How does a small protein grip a surface where oily side chains sit right beside charged ones? This site, on a pyridoxamine 5'-phosphate oxidase family protein from an uncultured Fretibacterium sp., combines a helix carrying alanines, isoleucine and acidic residues with neighboring loops and strands. Covering the nonpolar parts pays, but any polar group cut off from water needs a new partner.

The target sequence: MDKNWRTEYERILSAATEIALATSVGGVPNVRIVNFCQDPKCPGAIYFSTDRSNDKVAEFASNDRIAFTTIPRDGTAHVRTRDATVRRSGRSIGDMKALFLEQVPGFEEALEAIGDALDVYEIRIREAVVVTGFDAPGRVKFPD

The starting binder, a 92-residue minibinder: DFRRIRRRANRLFDRHGASDVVRRFARFLLRKIADDPALMREADRAIDRVERQGGPSDKETVRALLRVLASLALRARNGDPRFSAFYLANLF

Here is the predicted structure of the unmutated complex.
């Protein structure tokens, strides 16, 4: 049976709320968990918010190449990539508010507390690996 | 008291060069527990501990206090999974 890997990618990302996001500066890796949202109009991109003065922002400015994995909750299904970049989005927290409120647990509290300090970051995925179980994984590519 | 404990926290933040956004976040967290005297006493004790112990840097000292305050705010929310202390702690 042929599997539609784009459909599996979208299903797994829609069920996930967090990624483990890896950075590297001068060969030294760092990793943390962030919540993210998707915009259906922007395939191959995911978005997160963070305080613009956070250490991870300086890491992105130094080296925009990142890796991530979603975190399985109820099984083994996950999406990961080592071929993606991160940049500060031109979209504001206000532009993205509805998507973040819908998809990110606790975002209303973050917005109330420090909303004016938050910037939006875009992860653009060139290629992702999709794992649905113990069978061979799939790949999804996003040109550009 | 909320005002006294906030002033104590702000003095610690001033000593360690914390940004305005840290002060606003700490105030927000303290407001979430302000009506619970036991949680406010824990916040007061957390300030004491962080003042005595510090951390390896100014930034880590500030984060140590913020993590305790976030944990107390989560307890006031009865551990509501939508109020994620982990997410809030990672904003900084």
């Amino acid at each position: 049976m042929d599997k539609n890997w784009r459909t599996e990618y979208e299903r797994i990302l829609s069920a996930a709320t967090e990624i483990a996001l890896a950075t590297s500066v001068g060969g030294v890796p760092n990793v943390r968990i962030v919540n993210f949202c998707q915009d259906p109009k922007c395939p191959g991109a995911i978005y997160f918010s963070t305080d613009r003065s956070n250490d991870k922002v300086a890491e992105f400015a130094s080296n925009d190449r990142i890796a991530f994995t979603t975190i399985p909750r109820d099984g083994t299904a996950h999406v990961r990539t080592r071929d993606a970049t991160v940049r500060r989005s031109g979209r504001s927290i206000g532009d993205m508010k509805a998507l973040f409120l819908e998809q990110v647990p606790g975002f209303e509290e973050a917005l109330e507390a420090i909303g004016d300090a938050l910037d939006v970051y875009e992860i653009r995925i060139r290629e992702a690996v999709v794992v649905t179980g113990f069978d061979a994984p799939g790949r999804v590519k996003f040109p550009d | 008291d909320f005002r006294r404990i906030r002033r104590r926290a702000n003095r610690l933040f001033d000593r360690h060069g914390a940004s305005d956004v840290v002060r606003r976040f700490a105030r927000f967290l303290l407001r979430k527990i302000a009506d619970d005297p036991a949680l406010m006493r824990e916040a007061d004790r957390a300030i004491d501990r962080v003042e005595r112990q510090g951390g390896p840097s100014d930034k880590e000292t500030v984060r140590a206090l913020l993590r305790v305050l976030a944990s107390l705010a989560l307890r006031a929310r009865n551990g509501d999974p939508r109020f994620s202390a982990f997410y809030l702690a990672n904003l900084f």

Nothing here was measured: every structure and outcome comes from a prediction model. Each round mutates the working design, the best so far, and is compared with it. Mutations are always in the binder, and target residues are marked as such.

## Round 1: Rearranging aromatics

Do F28Y, A73Y and F86Q raise, lower or preserve binding? F28 lies against target E109, E112 and A113, A73 has no steady contact, and F86 rests on target I33.

They raise predicted binding, and all three enter the working design. Y28 keeps its packing and hydrogen-bonds to target E112, while Y73 packs and hydrogen-bonds against target E109. Q86 only grazes target E18, but binder N90 gains hydrogen bonds to target E18 and N35. Tyrosine plausibly suits this acidic helix, covering the glutamates' carbon stems while bonding to their tips, though no single mutation can take the credit.

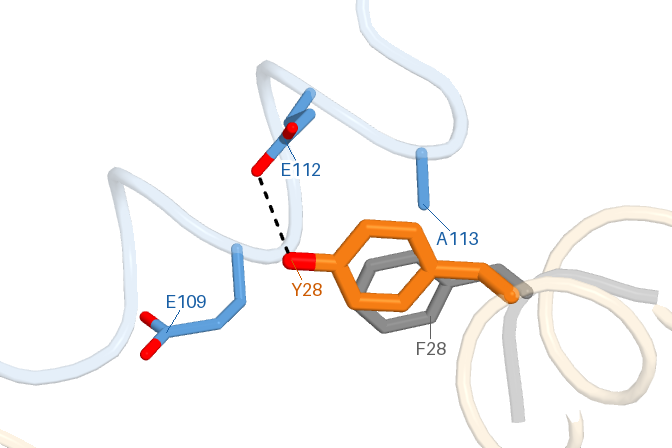
F28Y beside target E109, E112 and A113, with the old side chain gray, the new one orange and target residues blue. Here and below, any dashes link polar atoms that lie close in one sampled model; some don't hold up in repeat predictions, and the text doesn't count them.

## Round 2: Two loops and two helices

Is there any benefit from D36N, M40L and Y87L? D36 and M40 make no steady target contact, whereas Y87, in helix 5, nestles among target N35, V104, G106, F107 and A110.

None: the set is a predicted liability. N36 and L40 stay clear of the target, and L87 touches target E18, N35 and P105 instead. Leucine probably cannot fill the space the ring occupied.

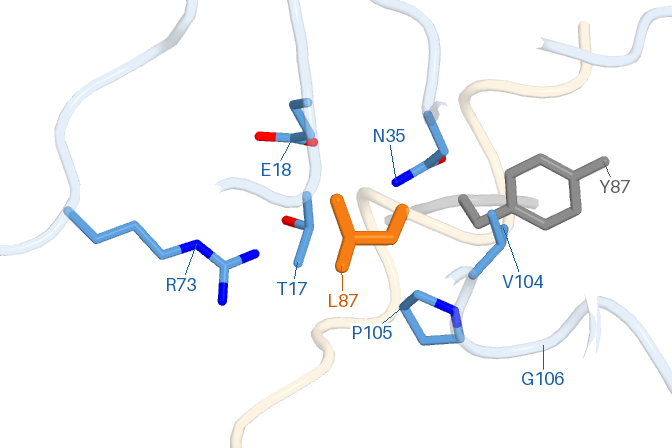
Y87L near target E18, N35, V104, P105 and G106.

## Round 3: Polar side chains

Do V21E and F92Q make a stronger binder, a weaker one, or no change? V21, in helix 2, touches target D51, I114 and A117. The terminal F92 packs on target I114 and makes a backbone hydrogen bond with target N54.

A much weaker binder is predicted, with no reliable placement on the target. Both mutations take nonpolar cover from target I114, and a glutamate may also be repelled by target D51.

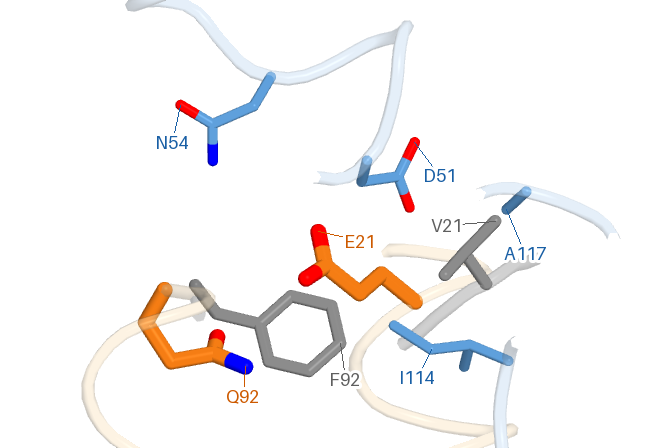
V21E and F92Q with target D51, N54, I114 and A117.

## Round 4: Moving nonpolar bulk

After F25Q, Q86L and F92Y, is binding more or less avid? F25 covers target A113 and I114, F92 also meets I114, and Q86 skims target E18.

Far less avid, the model suggests. The binder shifts: L86 lands on target A110, A113 and I114, Q25 hardly reaches I114, and Y92 moves to target R32. Binder Y87 loses target N35 and V104. The nonpolar patch may be trading a polar partner for the new leucine, pulling the interface out of register.

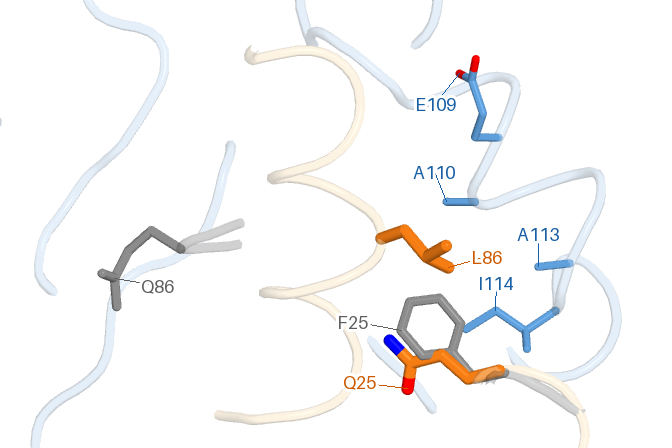
Q86L and F25Q near target E109, A110, A113 and I114, with the old binder laid onto the new pose.

## Round 5: Arginine and tyrosine

How would binding shift with R24S and Y87L? R24 forms a salt bridge with target D116, packs on I114 and hydrogen-bonds to the backbone of A113. Y87 sits against the target's V104 to F107 stretch.

It would likely weaken sharply, and the model settles on no convincing pose. Serine lacks arginine's reach and charge, so two separate footholds probably suffer together.

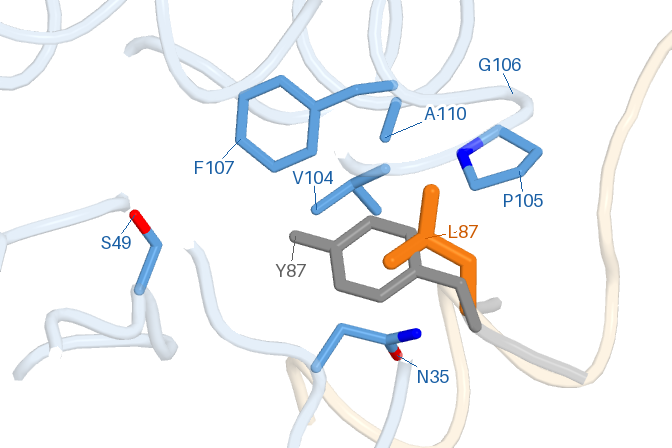
Y87L with target N35, V104, G106, F107 and A110.

## Round 6: Helices 2 and 4

Do V21A, K59R and Y73R raise binding, lower it or preserve it? V21 touches target D51, I114 and A117, K59 pairs with target D55, and Y73 bonds to target E109.

They lower predicted binding drastically, leaving the pose uncertain. Arginine might seem a natural partner for a glutamate, but charge may not make up for the lost ring and trimmed valine.

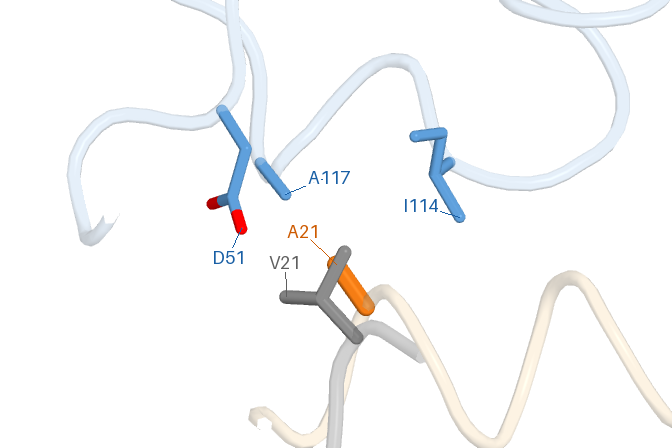
V21A beside target D51, I114 and A117.

## Round 7: Lysine and leucine

Does binding gain anything from K59R and L66A? K59 makes a salt bridge with target D55, while L66, also in helix 4, has no steady target contact.

No, the pair is predicted to hurt. R59 keeps the bridge and A66 stays off the target, yet binder V21 loses target A117 and binder L91 loses target T50. Shrinking L66 may loosen the binder's own packing, though the contacts cannot establish that.

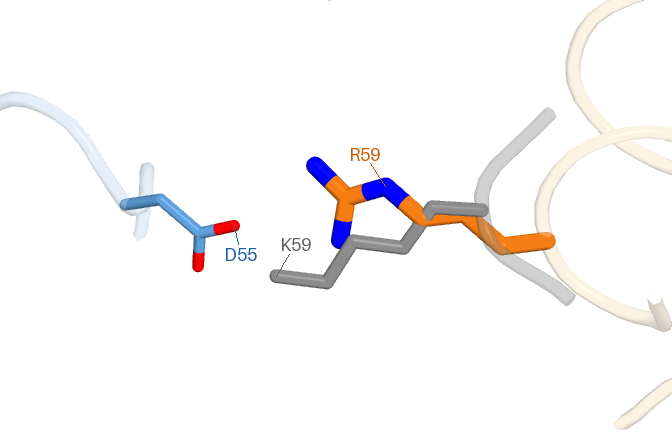
K59R beside target D55.

## Round 8: Helices 2 and 5

Where do Y28R and L91N fall: stronger, weaker or unchanged? Y28 packs along the target helix and bonds to its E112. L91 rests on target T50, with backbone hydrogen bonds to T50 and N54.

Much weaker in the prediction, with no trustworthy pose. Both mutations replace a packing surface with a strongly polar group, which is probably costly to bury.

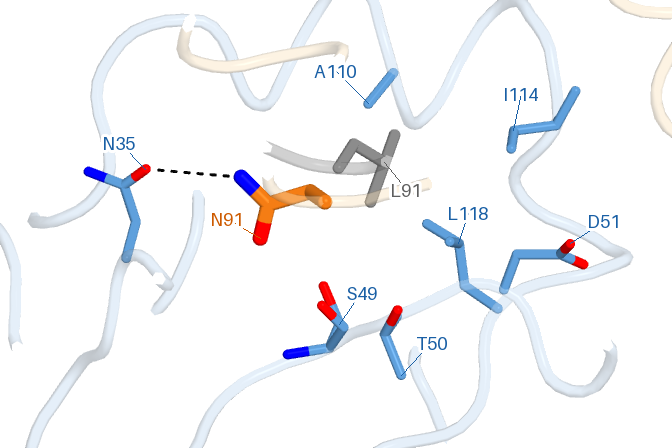
L91N among target N35, S49, T50, D51, A110 and I114.

## Round 9: Glycine and proline

Does the binder hold on more or less avidly after G54A and A85P? Neither G54, in a binder loop, nor A85, early in helix 5, steadily touches the target.

More avidly, the model indicates, and both join the working design. The new residues make no steady contact either, although binder F83 now packs on target G106. Both restrict backbone motion, so they may help hold the binding shape.

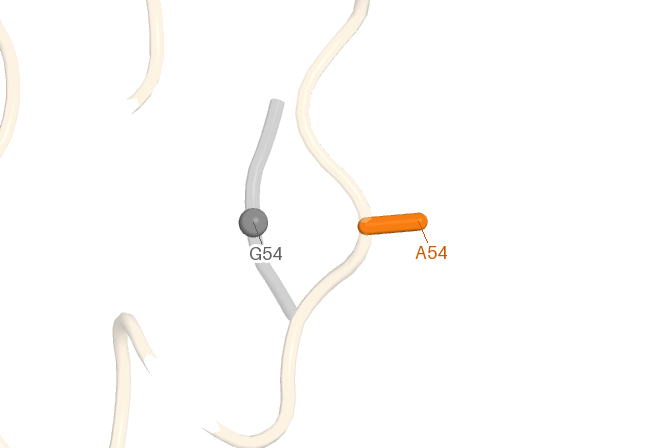
G54A, with the old binder laid onto the new pose and no target residue close enough to draw.

## Round 10: Neighbors on helix 2

What would V21A and R24S do to binding? V21 and R24 both touch target I114, and R24 also pairs with target D116.

It would likely weaken greatly, as the model finds no dependable pose. Shortening both presumably uncovers target I114 while removing the salt bridge.

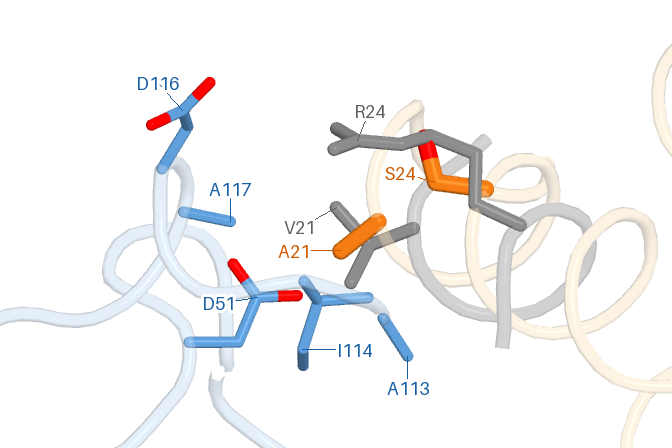
V21A and R24S with target D51, A113, I114, D116 and A117.

## Round 11: One ring in, one out

Is binding raised, lowered or preserved by R24Y and F83T? R24 engages target A113, I114 and D116, and F83, in the loop before helix 5, lies on target G106 and E109.

Predicted binding drops steeply, and the binder's position becomes unclear. Tyrosine cannot supply the salt bridge, and threonine is probably too small to cover what F83 did.

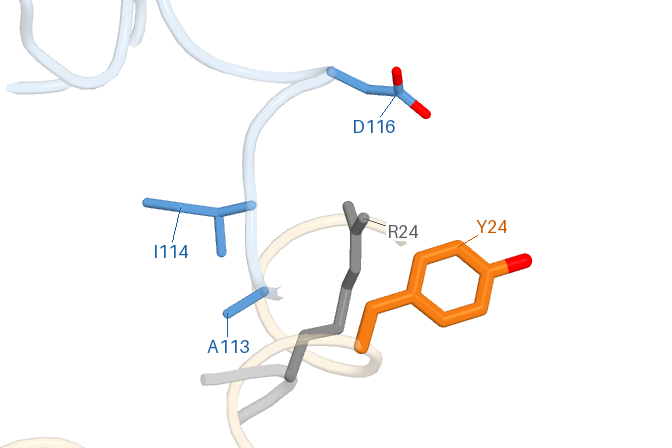
R24Y beside target A113, I114 and D116.

## Round 12: Helices 4 and 5

Any benefit from K59R with Y87L? K59 pairs with target D55, and Y87 spans target N35, V104, G106, F107 and A110.

None, and the predicted cost is large. R59 retains its salt bridge, but L87 touches only target G106, which binder F83 now loses. The shrunken footprint at 87 looks the likelier cause.

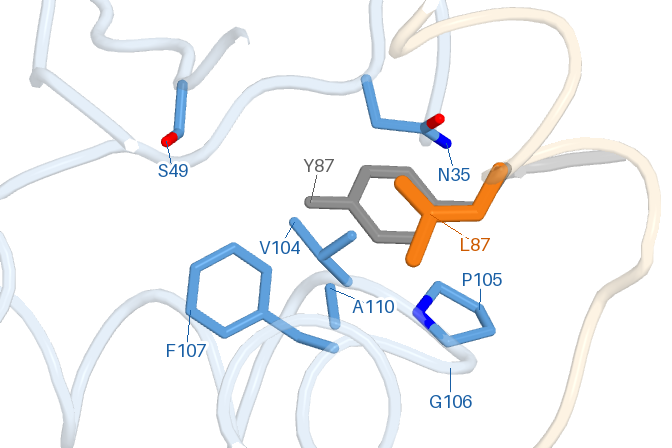
Y87L among target N35, V104, G106, F107 and A110.

## Round 13: The two tyrosines

Stronger, weaker or no change with Y28W and Y73A? Y28 hydrogen-bonds to target E112 and Y73 to target E109, and both pack against their partners.

Far weaker, by the model's estimate. W28 reproduces the old contacts, whereas A73 makes no steady ones, and binder F25 and F83 also lose packing. That points toward the missing Y73, though tryptophan's bulk could be displacing its neighbors.

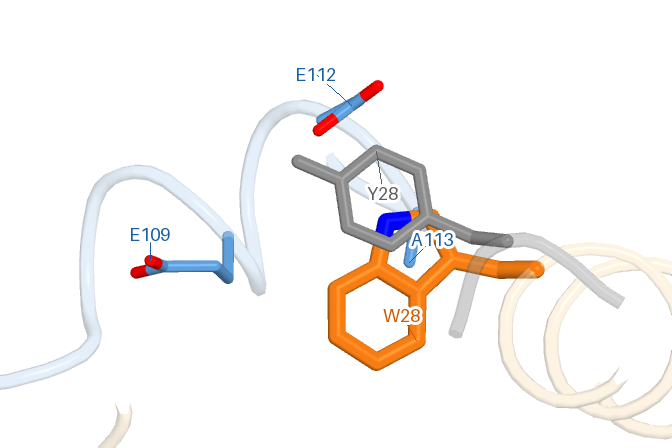
Y28W against target E109, E112 and A113.

## Round 14: Loop against loop

Is binding more or less avid after R82K, F83L and Y87L? All three original residues meet target G106, R82 through a backbone-to-backbone hydrogen bond and the two rings by packing.

Far less avid, according to the prediction. K82 brushes target P105, L83 packs on it, and L87 touches P105 and target E18. All have left G106, suggesting that flat rings fit this exposed backbone better than branched leucines.

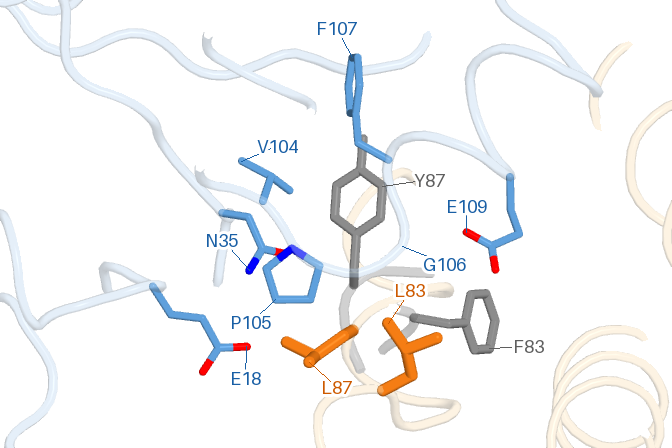
Y87L and F83L near target E18, N35, P105, G106, F107 and E109.

## Round 15: Two phenylalanines

How would binding respond to F25M and F92L? F25 now covers target E109, A110, A113 and I114, while F92 packs on I114 and makes a backbone hydrogen bond with target N54.

It would probably strengthen, so both are carried forward. M25 keeps target A110, A113 and I114, L92 only grazes I114, and binder V21 loses target A117. The contacts don't explain the gain, though flexible methionine may fit the patch more comfortably while keeping it covered.

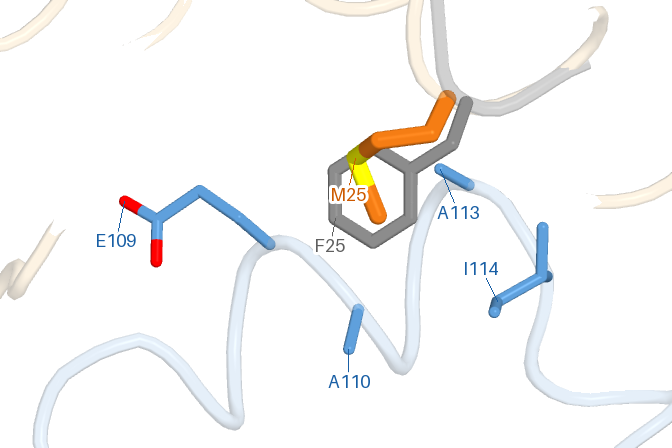
F25M against target E109, A110, A113 and I114.

## Round 16: Smaller side chains

Do V21A, R24S and Y87L together raise, lower or preserve binding? V21 touches target D51 and I114, R24 holds target A113, I114 and D116, and Y87 now reaches target P105 alongside its earlier partners.

They lower predicted binding. A21 keeps only target D51, S24 loses the salt bridge, and L87 gives up target P105 and A110. The pose survives, unlike in rounds 5 and 10, perhaps because the updated binder is more tolerant.

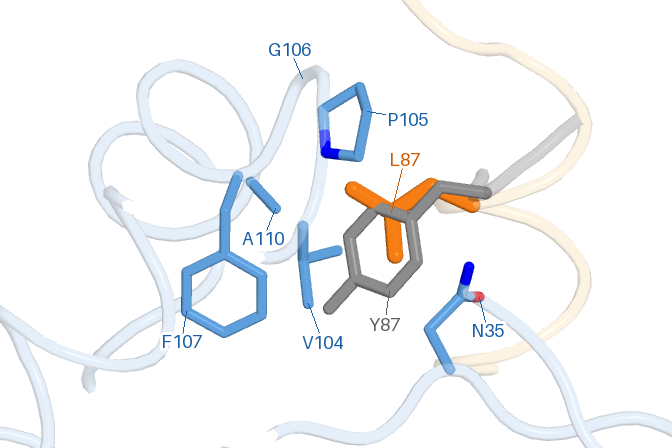
Y87L with target N35, V104, P105, G106, F107 and A110.

## Round 17: Slightly longer side chains

Is anything gained from F83Y and N90Q? F83 packs on target G106 and E109. N90 hydrogen-bonds to target E18 and N35 and rests on I33.

No, the model predicts a heavy loss. Y83 leaves target G106, and Q90 loses both hydrogen bonds, merely brushing target I33 and K56. One extra carbon may carry the amide past its partners, although the new hydroxyl at 83 could share the blame.

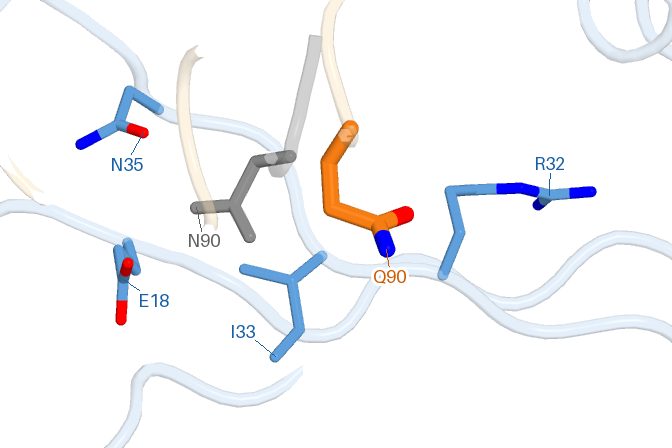
N90Q near target E18, R32, I33 and N35.

## Round 18: Positions 82 and 87

Which bin fits R82K with Y87L: stronger, weaker or unchanged? R82 bonds backbone to backbone with target G106, and Y87 lies between that loop and target N35.

Weaker, by a wide predicted margin. K82 preserves the backbone bond, but L87 loses target V104, P105 and A110. New backbone bonds from binder L91 and L92 apparently fail to compensate.

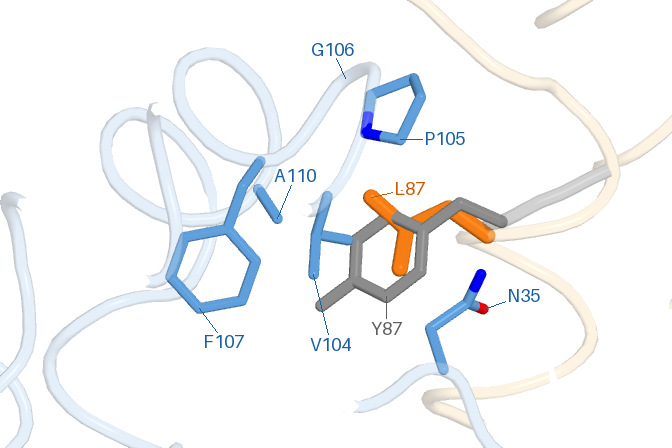
Y87L beside target N35, V104, P105, G106, F107 and A110.

## Round 19: Different rings

After R24Y and Y87H, does the binder bind more or less avidly? R24 bridges to target D116, and Y87 packs from target N35 across to A110.

Much less avidly, in the model. Y24 scarcely meets target A113 and I114 and has no salt bridge. H87 gains a hydrogen bond to the backbone of target P105 but loses G106 and A110, so a smaller, more polar ring seems a poor trade.

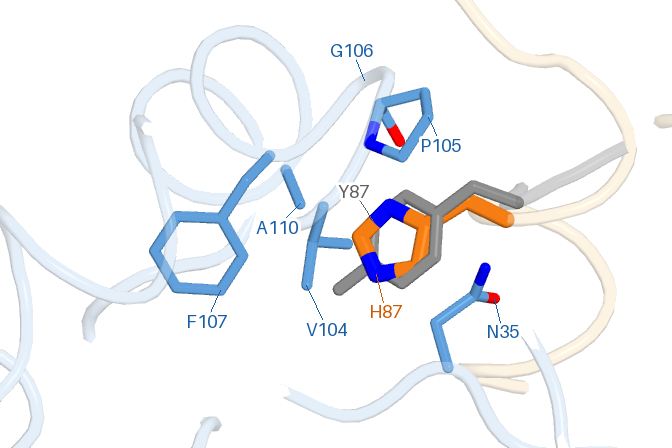
Y87H among target N35, V104, P105, G106, F107 and A110.

## What this target wants

The best design comes from round 15 and carries F25M, F28Y, G54A, A73Y, A85P, F86Q and F92L. It is predicted to bind far better than the starting binder, with a confidently modelled interface.

Its sequence: DFRRIRRRANRLFDRHGASDVVRRMARYLLRKIADDPALMREADRAIDRVERQAGPSDKETVRALLRVLASLYLRARNGDPRFSPQYLANLL

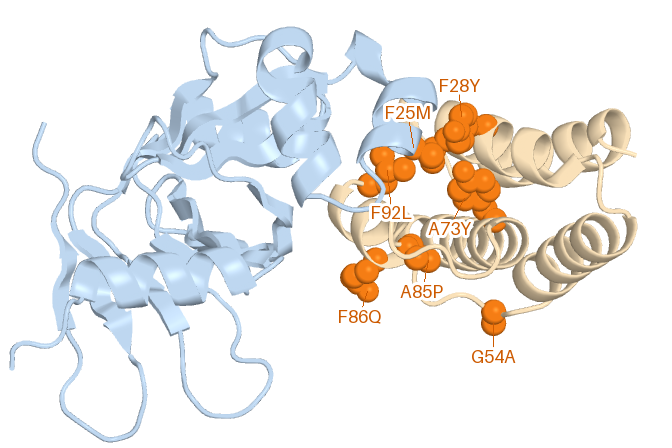
The final complex, with the target pale blue, the binder pale orange and side chains that differ from the start as orange spheres.

Because mutations came in groups, preferences at single positions are inferences. Along the target helix, the predictions favor nonpolar cover for A110, A113 and I114, supplied by binder M25 with V21 alongside. The acidic rim suits side chains that both pack and bond: binder Y28 at target E112, Y73 at E109 and R24 at D116, with binder R77 adding a salt bridge to E109.

At the target's V104 to F107 loop, the predictions favor binder F83 and Y87, next to R82's backbone bond. Every variant that replaced Y87 fared worse. On the target's strands, they favor the short amide of binder N90 for E18 and N35, and nonpolar L91 against T50. The stiffer A54 and P85 appear to help without touching the target.

The predictions argue against polar residues at binder positions 21, 25 and 91, against shrinking the rings at 73, 83 and 87, and against giving up R24's charge or lengthening N90.